Engineer: The target is a polyketide cyclase from Streptomycetaceae: MQWKTRIGVAASPDALWKVVAEVERWPEFIATMRRVEPLDDRELGPGSLVLIAQPRMPVLRWRITEWTPGRSFTWQSTSAGVTTTATHAVAPADGGSALTLGVGQTGFLAPLVGLLTGRQTRRYVEIEAMSTKSRAEESA

The starting antibody Fv, numbered sequentially along each chain, is: VH: EVQLLESGGGLVQPGGSLRLSCAASGFLVDIGLMNWVRQAPGKGLEWVSSILTLLGRTYYADSVKGRFTISRDNSKNTLYLQMNSLRAEDTAVYYCAGLLLLENYYVWGQGTTVTVSS VL: DIQMTQSPSSLSASVGDRVTITCRSSQRDDADVNWYQQKPGKAPKLLIFVTPARASGVPSRFRGSGSETDFTLTISGLQPEDSATYYCQQQGSPELTFGGGTKVEIK

Computed backbone of the complex, before any changes:
Amino acid sequence: MQWKTRIGVAASPDALWKVVAEVERWPEFIATMRRVEPLDDRELGPGSLVLIAQPRMPVLRWRITEWTPGRSFTWQSTSAGVTTTATHAVAPADGGSALTLGVGQTGFLAPLVGLLTGRQTRRYVEIEAMSTKSRAEESA
Amino acid sequence: EVQLLESGGGLVQPGGSLRLSCAASGFLVDIGLMNWVRQAPGKGLEWVSSILTLLGRTYYADSVKGRFTISRDNSKNTLYLQMNSLRAEDTAVYYCAGLLLLENYYVWGQGTTVTVSS
Amino acid sequence: DIQMTQSPSSLSASVGDRVTITCRSSQRDDADVNWYQQKPGKAPKLLIFVTPARASGVPSRFRGSGSETDFTLTISGLQPEDSATYYCQQQGSPELTFGGGTKVEIK
């Protein structure tokens, strides 16, 4: 399963990145994020672990695999038989900036998880995108 | 509440057959990964067989391949293990375990004992 | 085939001690591991199902850690009821590969 969405944001790339990068604050404005907890006492970067709880989803531990300040980060979570990779990218665009969110799944259970949960996964990514946009535009 | 209950264990002679059952309640066997795991007396846990039920894929440990068959009956929400050509080394407690896909962990039954002895 | 190397195979410790059990996967970048406690004559009981999250009702003295190939279970403040055998279990394949077990005894 693979899904990607891009939306325009009426805020500077720097303002959008600040909202995206402060992952521990996501539960304040993303309704599908019950808990986002960094597991290390350090700034986020490659190898950082973050625990995320969402409604109707297993509690998942995410490992940051790529962290490019001001531009993007990627993290990966592996559950029983499924590896999920989520990408977050910020770019300049007409009217301010653009937010691109991507999700992909691999592993021996990925076809089953995709059939059973794919619609919910896409919906949660869309909610994340719109909530992040709204939060960034409030600050602009 | 999620529960698994194994049955069908007993004493059997080498070369004999048994069929184990695992009745599930609180979740559906037909949309998950269902497993048999055994433990010989005084030994560790040993995976025996799995079925990825929605996809119809079955998996077997080399030690049981060709002798054991995993299956299910979705109308009874029950997992089975048909054990043929039993050997003394198959003596163990047999556990049923099911992956709760949305919870990302396994639920276990209490086990049923199989003794293969002449 | 994925192999899970668990150590030590046994240990003896006093009430109140901190004990550490390690589990190493033969494959890099694997899924997390489950940790189980098993007492004689009982089914395995889930302790840790996503590091460091504990199963419902599991005391806070149990802590899972690690990632990729190296995982640990730590018991801080060992209690008499923690005398049991502990297993790690890898879940990146349809095979439920287990570590060899660690028997924890109270002095």

Analyst: Every structure and outcome here is a computed view of the interface, with no lab measurement behind it.

Engineer: In what direction, if any, would H:L102F with L:P94H move predicted binding?

Analyst: Downward. H:L102 in CDR-H3 grazes target M57, P58 and T117, while L:P94 in CDR-L3 rests against target F108. The candidate has no reliable pose. Phenylalanine may crowd its site, or histidine may lose proline's rigidity and nonpolar contact, but the two effects can't be separated.

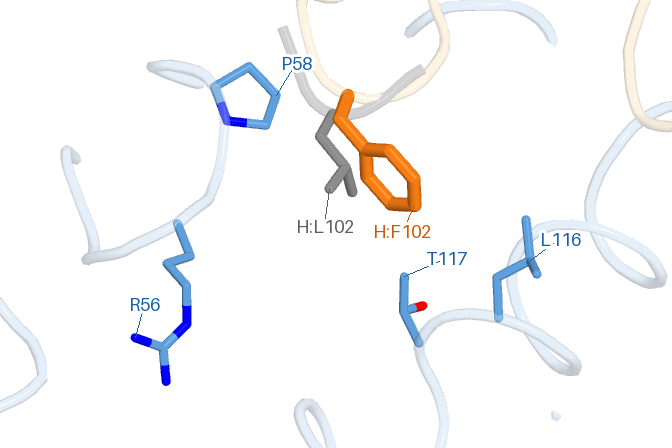
H:L102F near target R56, P58, L116 and T117, with the old side chain gray, the new one orange and target residues blue. Only one of the repeated predictions is pictured each time, with dashes for its possible hydrogen bonds; the text follows the consensus of the predictions, so the two can differ.

Engineer: For H:L52T with H:G56D, which way does predicted binding change?

Analyst: It stays about level, so neither swap is kept. In CDR-H2, H:L52 packs against target L109, which the shorter threonine only brushes. Neither glycine nor aspartate at H:56 makes steady contact. Some loss of packing at H:52 seems tolerable.

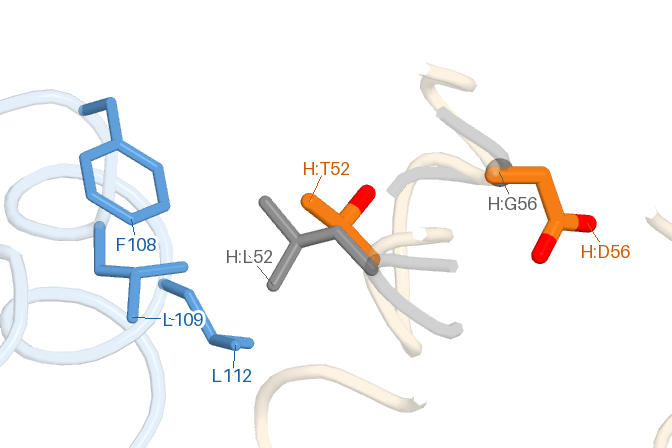
H:L52T and H:G56D with target F108, L109 and L112.

Engineer: Weaker or stronger: the binder with H:L33V and H:L102G?

Analyst: Weaker, by prediction, and its placement is uncertain. H:L33 in CDR-H1 lies against target F108, which valine may struggle to reach. Glycine removes the light contacts of H:L102 and could loosen the loop. Either might be responsible.

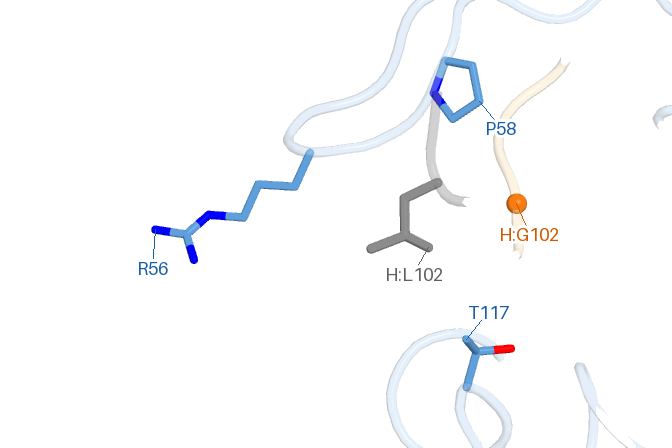
H:L102G near target R56, P58 and T117.

Engineer: Where would L:G92Y with L:S93M move binding?

Analyst: Downward, in the prediction. Both original CDR-L3 residues only skim target F108. Larger side chains might seem a way to grip that ring, but no dependable pose emerges, and the contacts don't explain why.

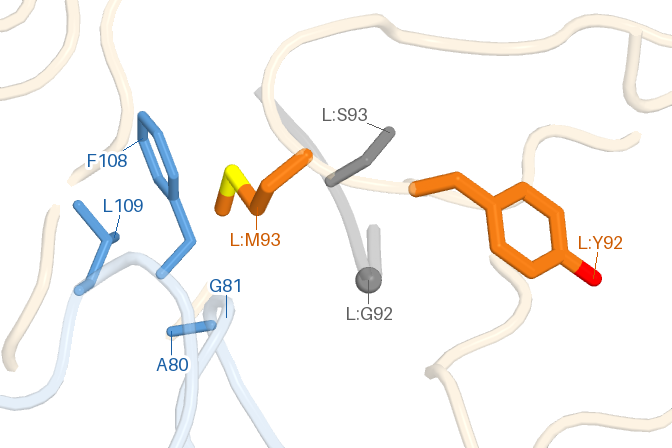
L:G92Y and L:S93M with target A80, G81, F108 and L109.

Engineer: For L:A53L, what is the direction of any change?

Analyst: Upward: predicted binding improves, making this the best design so far. The alanine in CDR-L2 has no steady contact, whereas leucine reaches target L51 and V59. Although L:V50 loses its contact with V59, covering these nonpolar strand and loop residues with a longer side chain probably accounts for the gain.

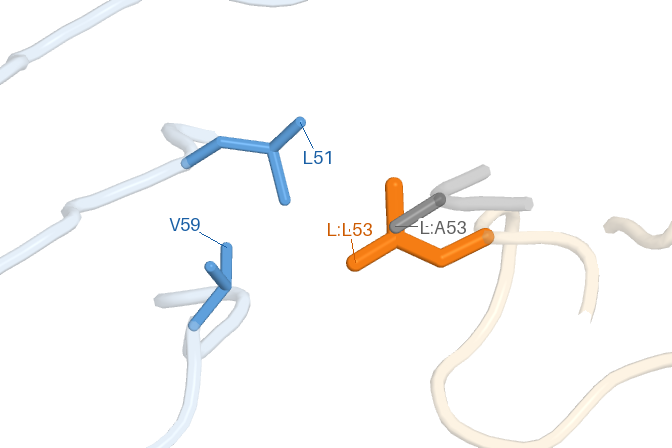
L:A53L with target L51 and V59.

Engineer: Is the binder weaker or stronger with L:T51I and L:Q91Y?

Analyst: Neither, as modelled, so both are dropped. L:T51 in CDR-L2 has a backbone-mediated hydrogen bond with target R61, while isoleucine just grazes target L51 and R61. L:Q91 in CDR-L3 contacts target A80 and pairs backbones with G81. Tyrosine loses that pairing but packs against S79 and A80. Meanwhile H:N104 moves its hydrogen bond from the A80 backbone to S79. The gains and losses may cancel.

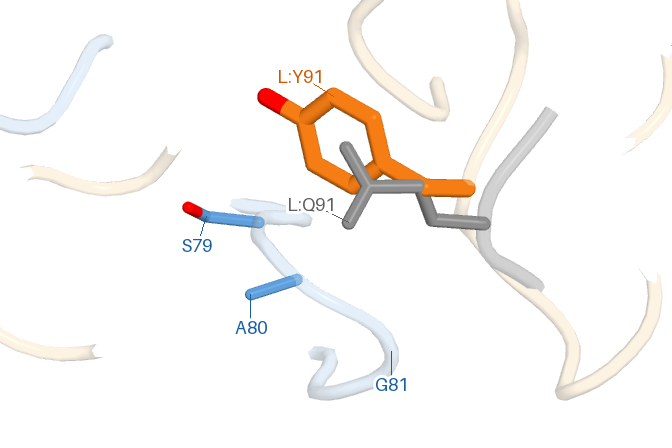
L:Q91Y with target S79, A80 and G81.

Engineer: In what direction would L:D30Q with L:Q91Y move binding?

Analyst: Downward, by prediction, with no trustworthy pose. L:D30 in CDR-L1 forms a salt bridge with target R63 and a backbone hydrogen bond with T78. Glutamine is neutral and longer, so it may fit poorly. L:Q91Y puts the G81 pairing at risk but is tolerated alongside L:T51I, which casts suspicion on L:D30Q without isolating it.

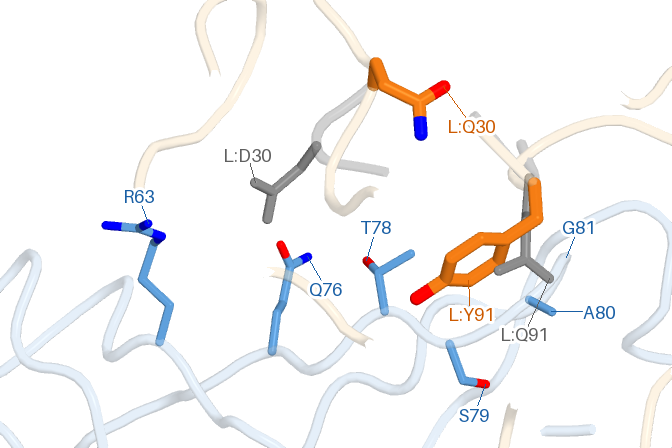
L:D30Q and L:Q91Y with target R63, T78, S79, A80 and G81.

Engineer: For H:L52K with H:N104D, which way does binding go?

Analyst: Sharply downward: predicted binding deteriorates and the pose is unresolved. Lysine brings a charge to where leucine meets nonpolar target L109. H:N104 in CDR-H3 contacts target P58 and S79 and hydrogen-bonds to the A80 backbone, and aspartate lacks its side-chain donor. Burying either charge without a partner could be costly.

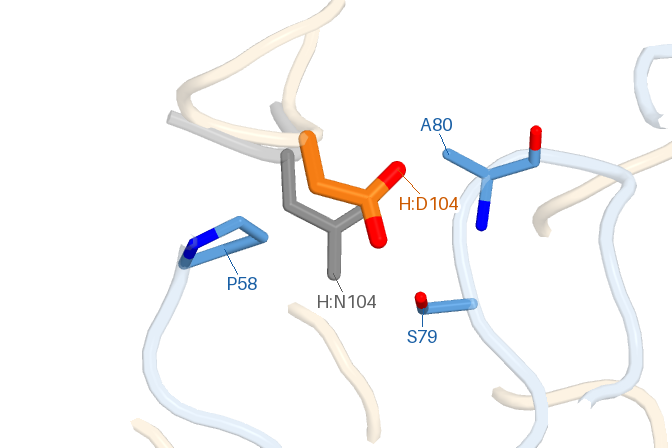
H:N104D laid onto the earlier design's pose, with target P58, S79 and A80.

Engineer: Weaker or stronger with H:L52G and H:L54S?

Analyst: Much weaker in the prediction, with no reliable placement. These CDR-H2 leucines cover L109 and L112 on a target helix. Threonine at H:52 is tolerated with H:L54 intact, but stripping both down probably leaves too little nonpolar surface against that helix.

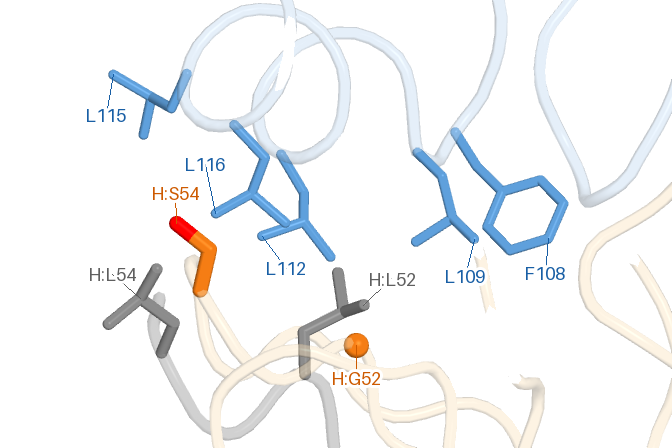
H:L52G and H:L54S with target F108, L109, L112, L115 and L116.

Engineer: Would L:S93N move binding in either direction?

Analyst: Predicted binding stays put, and serine remains. Both small polar side chains make only glancing contact with target F108, so the swap appears to add little.

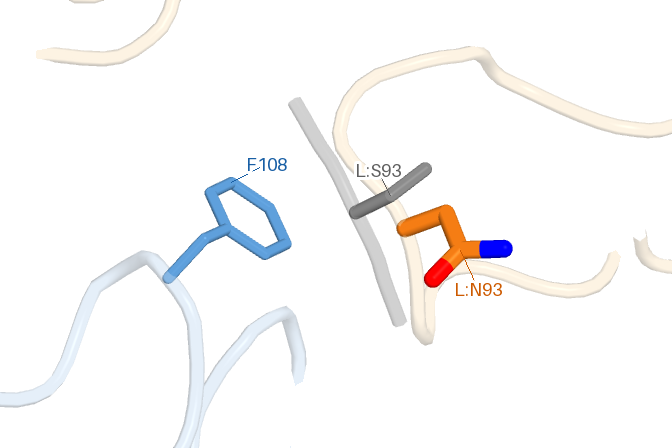
L:S93N beside target F108.

Engineer: For H:L101N with L:L53A, what is the direction of change?

Analyst: Downward: modelled binding deteriorates and the pose becomes uncertain. H:L101 in CDR-H3 packs against target L112, a poor partner for a polar amide. L:L53A also undoes the earlier gain at target L51 and V59, so the asparagine's share of the loss is unknown.

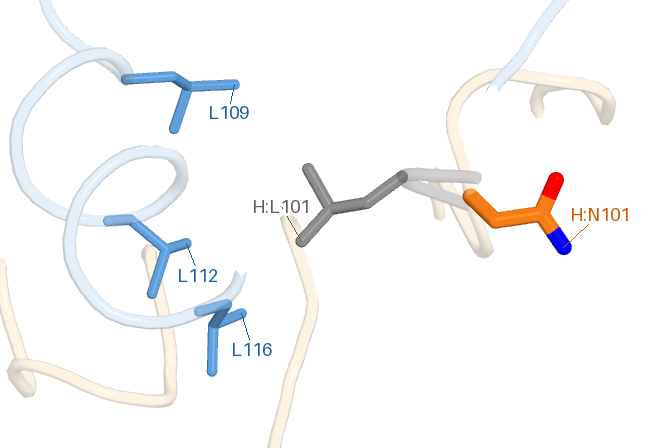
H:L101N laid onto the earlier design's pose, with target L109, L112 and L116.

Engineer: Weaker or stronger: the binder with L:D30N and L:G92H?

Analyst: Far stronger, by prediction, and this becomes the best design so far. At L:30, asparagine gives up the salt bridge with target R63 and the T78 bond, but packs against R63 and hydrogen-bonds to R61 through both side chain and backbone. L:H92 only skims target F108, as glycine does.

The surroundings shift too. L:D29 and L:A31 engage target T78 and H:L33 reaches L109, while H:N104 loses its A80 bond and L:P52 eases off L39. The interface seems to resettle, and neither swap can take sole credit.

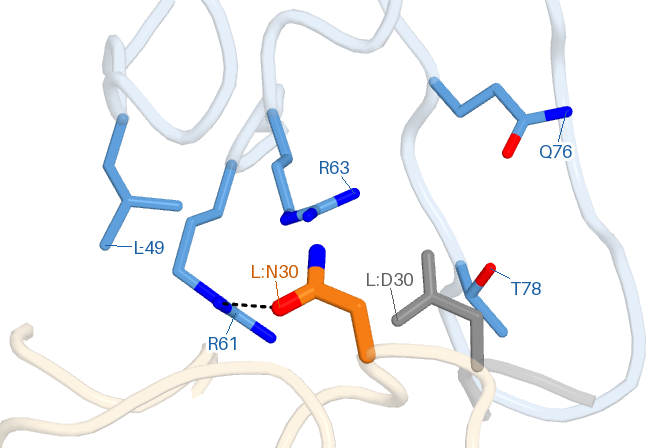
L:D30N with target L49, R61, R63, Q76 and T78.

Engineer: Which way would H:L101V with L:P52V move binding?

Analyst: Upward, in the prediction, so both join the best design so far. H:V101 contacts target L116 instead of L112, and H:L52 takes over L112 from H:L54. In CDR-L2, L:P52 only brushes target L39, L51 and R61, whereas valine packs against L39. Both sites stay nonpolar and may fit more snugly, though their contributions aren't separated.

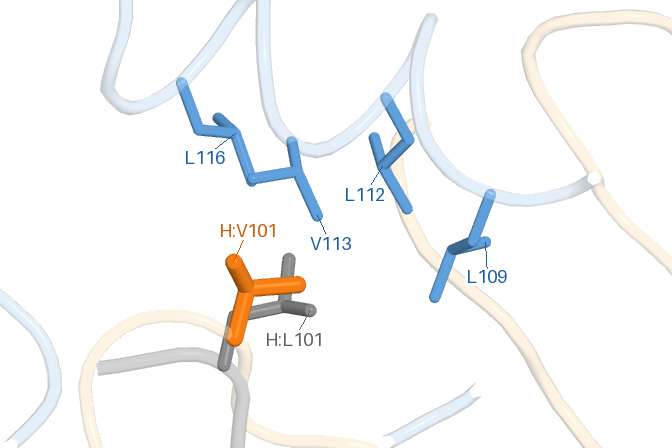
H:L101V with target L109, L112, V113 and L116.

Engineer: For L:N30D, which way does binding change?

Analyst: There is no clear predicted change, so asparagine stays. Aspartate keeps the backbone bond with target R61 and the packing on R63, and forms salt bridges with both. L:V50 gains contact with R61 and L:L53 with target L51, but framework L:E68 loses its salt bridge with R63, perhaps offsetting the gains. Since either residue serves here, the earlier jump may owe something to L:G92H, although its contacts don't show how.

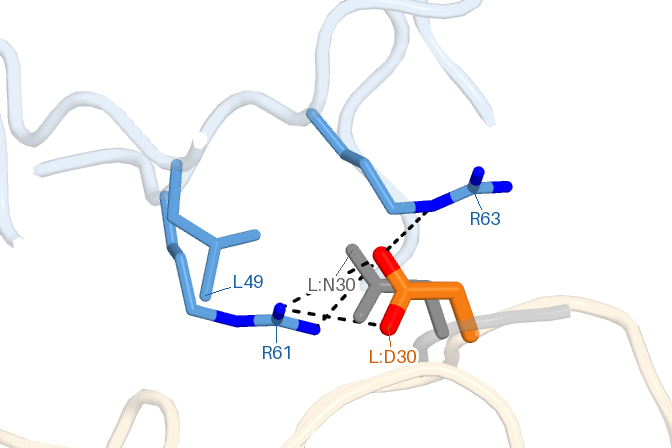
L:N30D with target L49, R61 and R63.

Engineer: Which design is best overall?

Analyst: The one carrying H:L101V, L:D30N, L:P52V, L:A53L and L:G92H. Its modelled interface is confident, and it is predicted to bind far better than the start: VH: EVQLLESGGGLVQPGGSLRLSCAASGFLVDIGLMNWVRQAPGKGLEWVSSILTLLGRTYYADSVKGRFTISRDNSKNTLYLQMNSLRAEDTAVYYCAGLLVLENYYVWGQGTTVTVSS VL: DIQMTQSPSSLSASVGDRVTITCRSSQRDNADVNWYQQKPGKAPKLLIFVTVLRASGVPSRFRGSGSETDFTLTISGLQPEDSATYYCQQQHSPELTFGGGTKVEIK

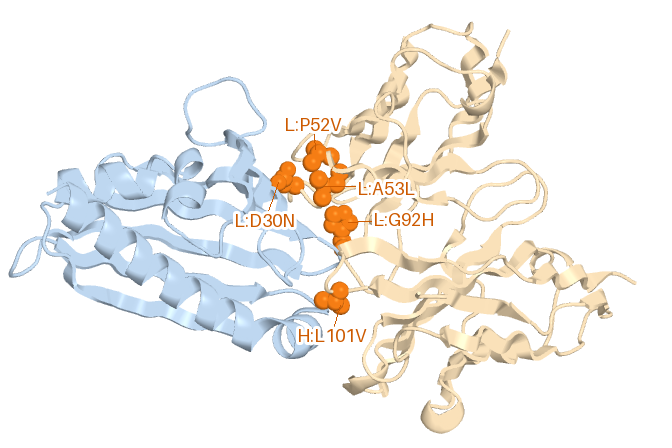
The final complex, with the target pale blue, the binder pale orange and side chains that differ from the start as orange spheres.

Engineer: What does this target want from a binder?

Analyst: The predictions favor nonpolar cover over target F108, L109, L112, L115 and L116, supplied by H:L33, H:L52, H:L54, H:V101 and L:P94. They also favor aliphatic side chains at L:52 and L:53, reaching target L39 and V59. Leucine at L:53 is the one gain traced to a single swap.

Target R61 and R63 suit polar and acidic partners: asparagine or aspartate at L:30, along with L:D32, L:T51 and L:E68. Along target T78 to G81, the favored design has hydrogen bonds from L:D29, L:D32, H:N104 and L:Q91, with H:L99 against A80. It also keeps histidine at L:92, whose role is unclear.

The predictions disfavor stripping both CDR-H2 leucines, adding charges at H:52 and H:104 together, and pairing tyrosine at L:92 with methionine at L:93. Glutamine at L:30, asparagine at H:101, and phenylalanine or glycine at H:102 also call for caution, though each appears only alongside another swap.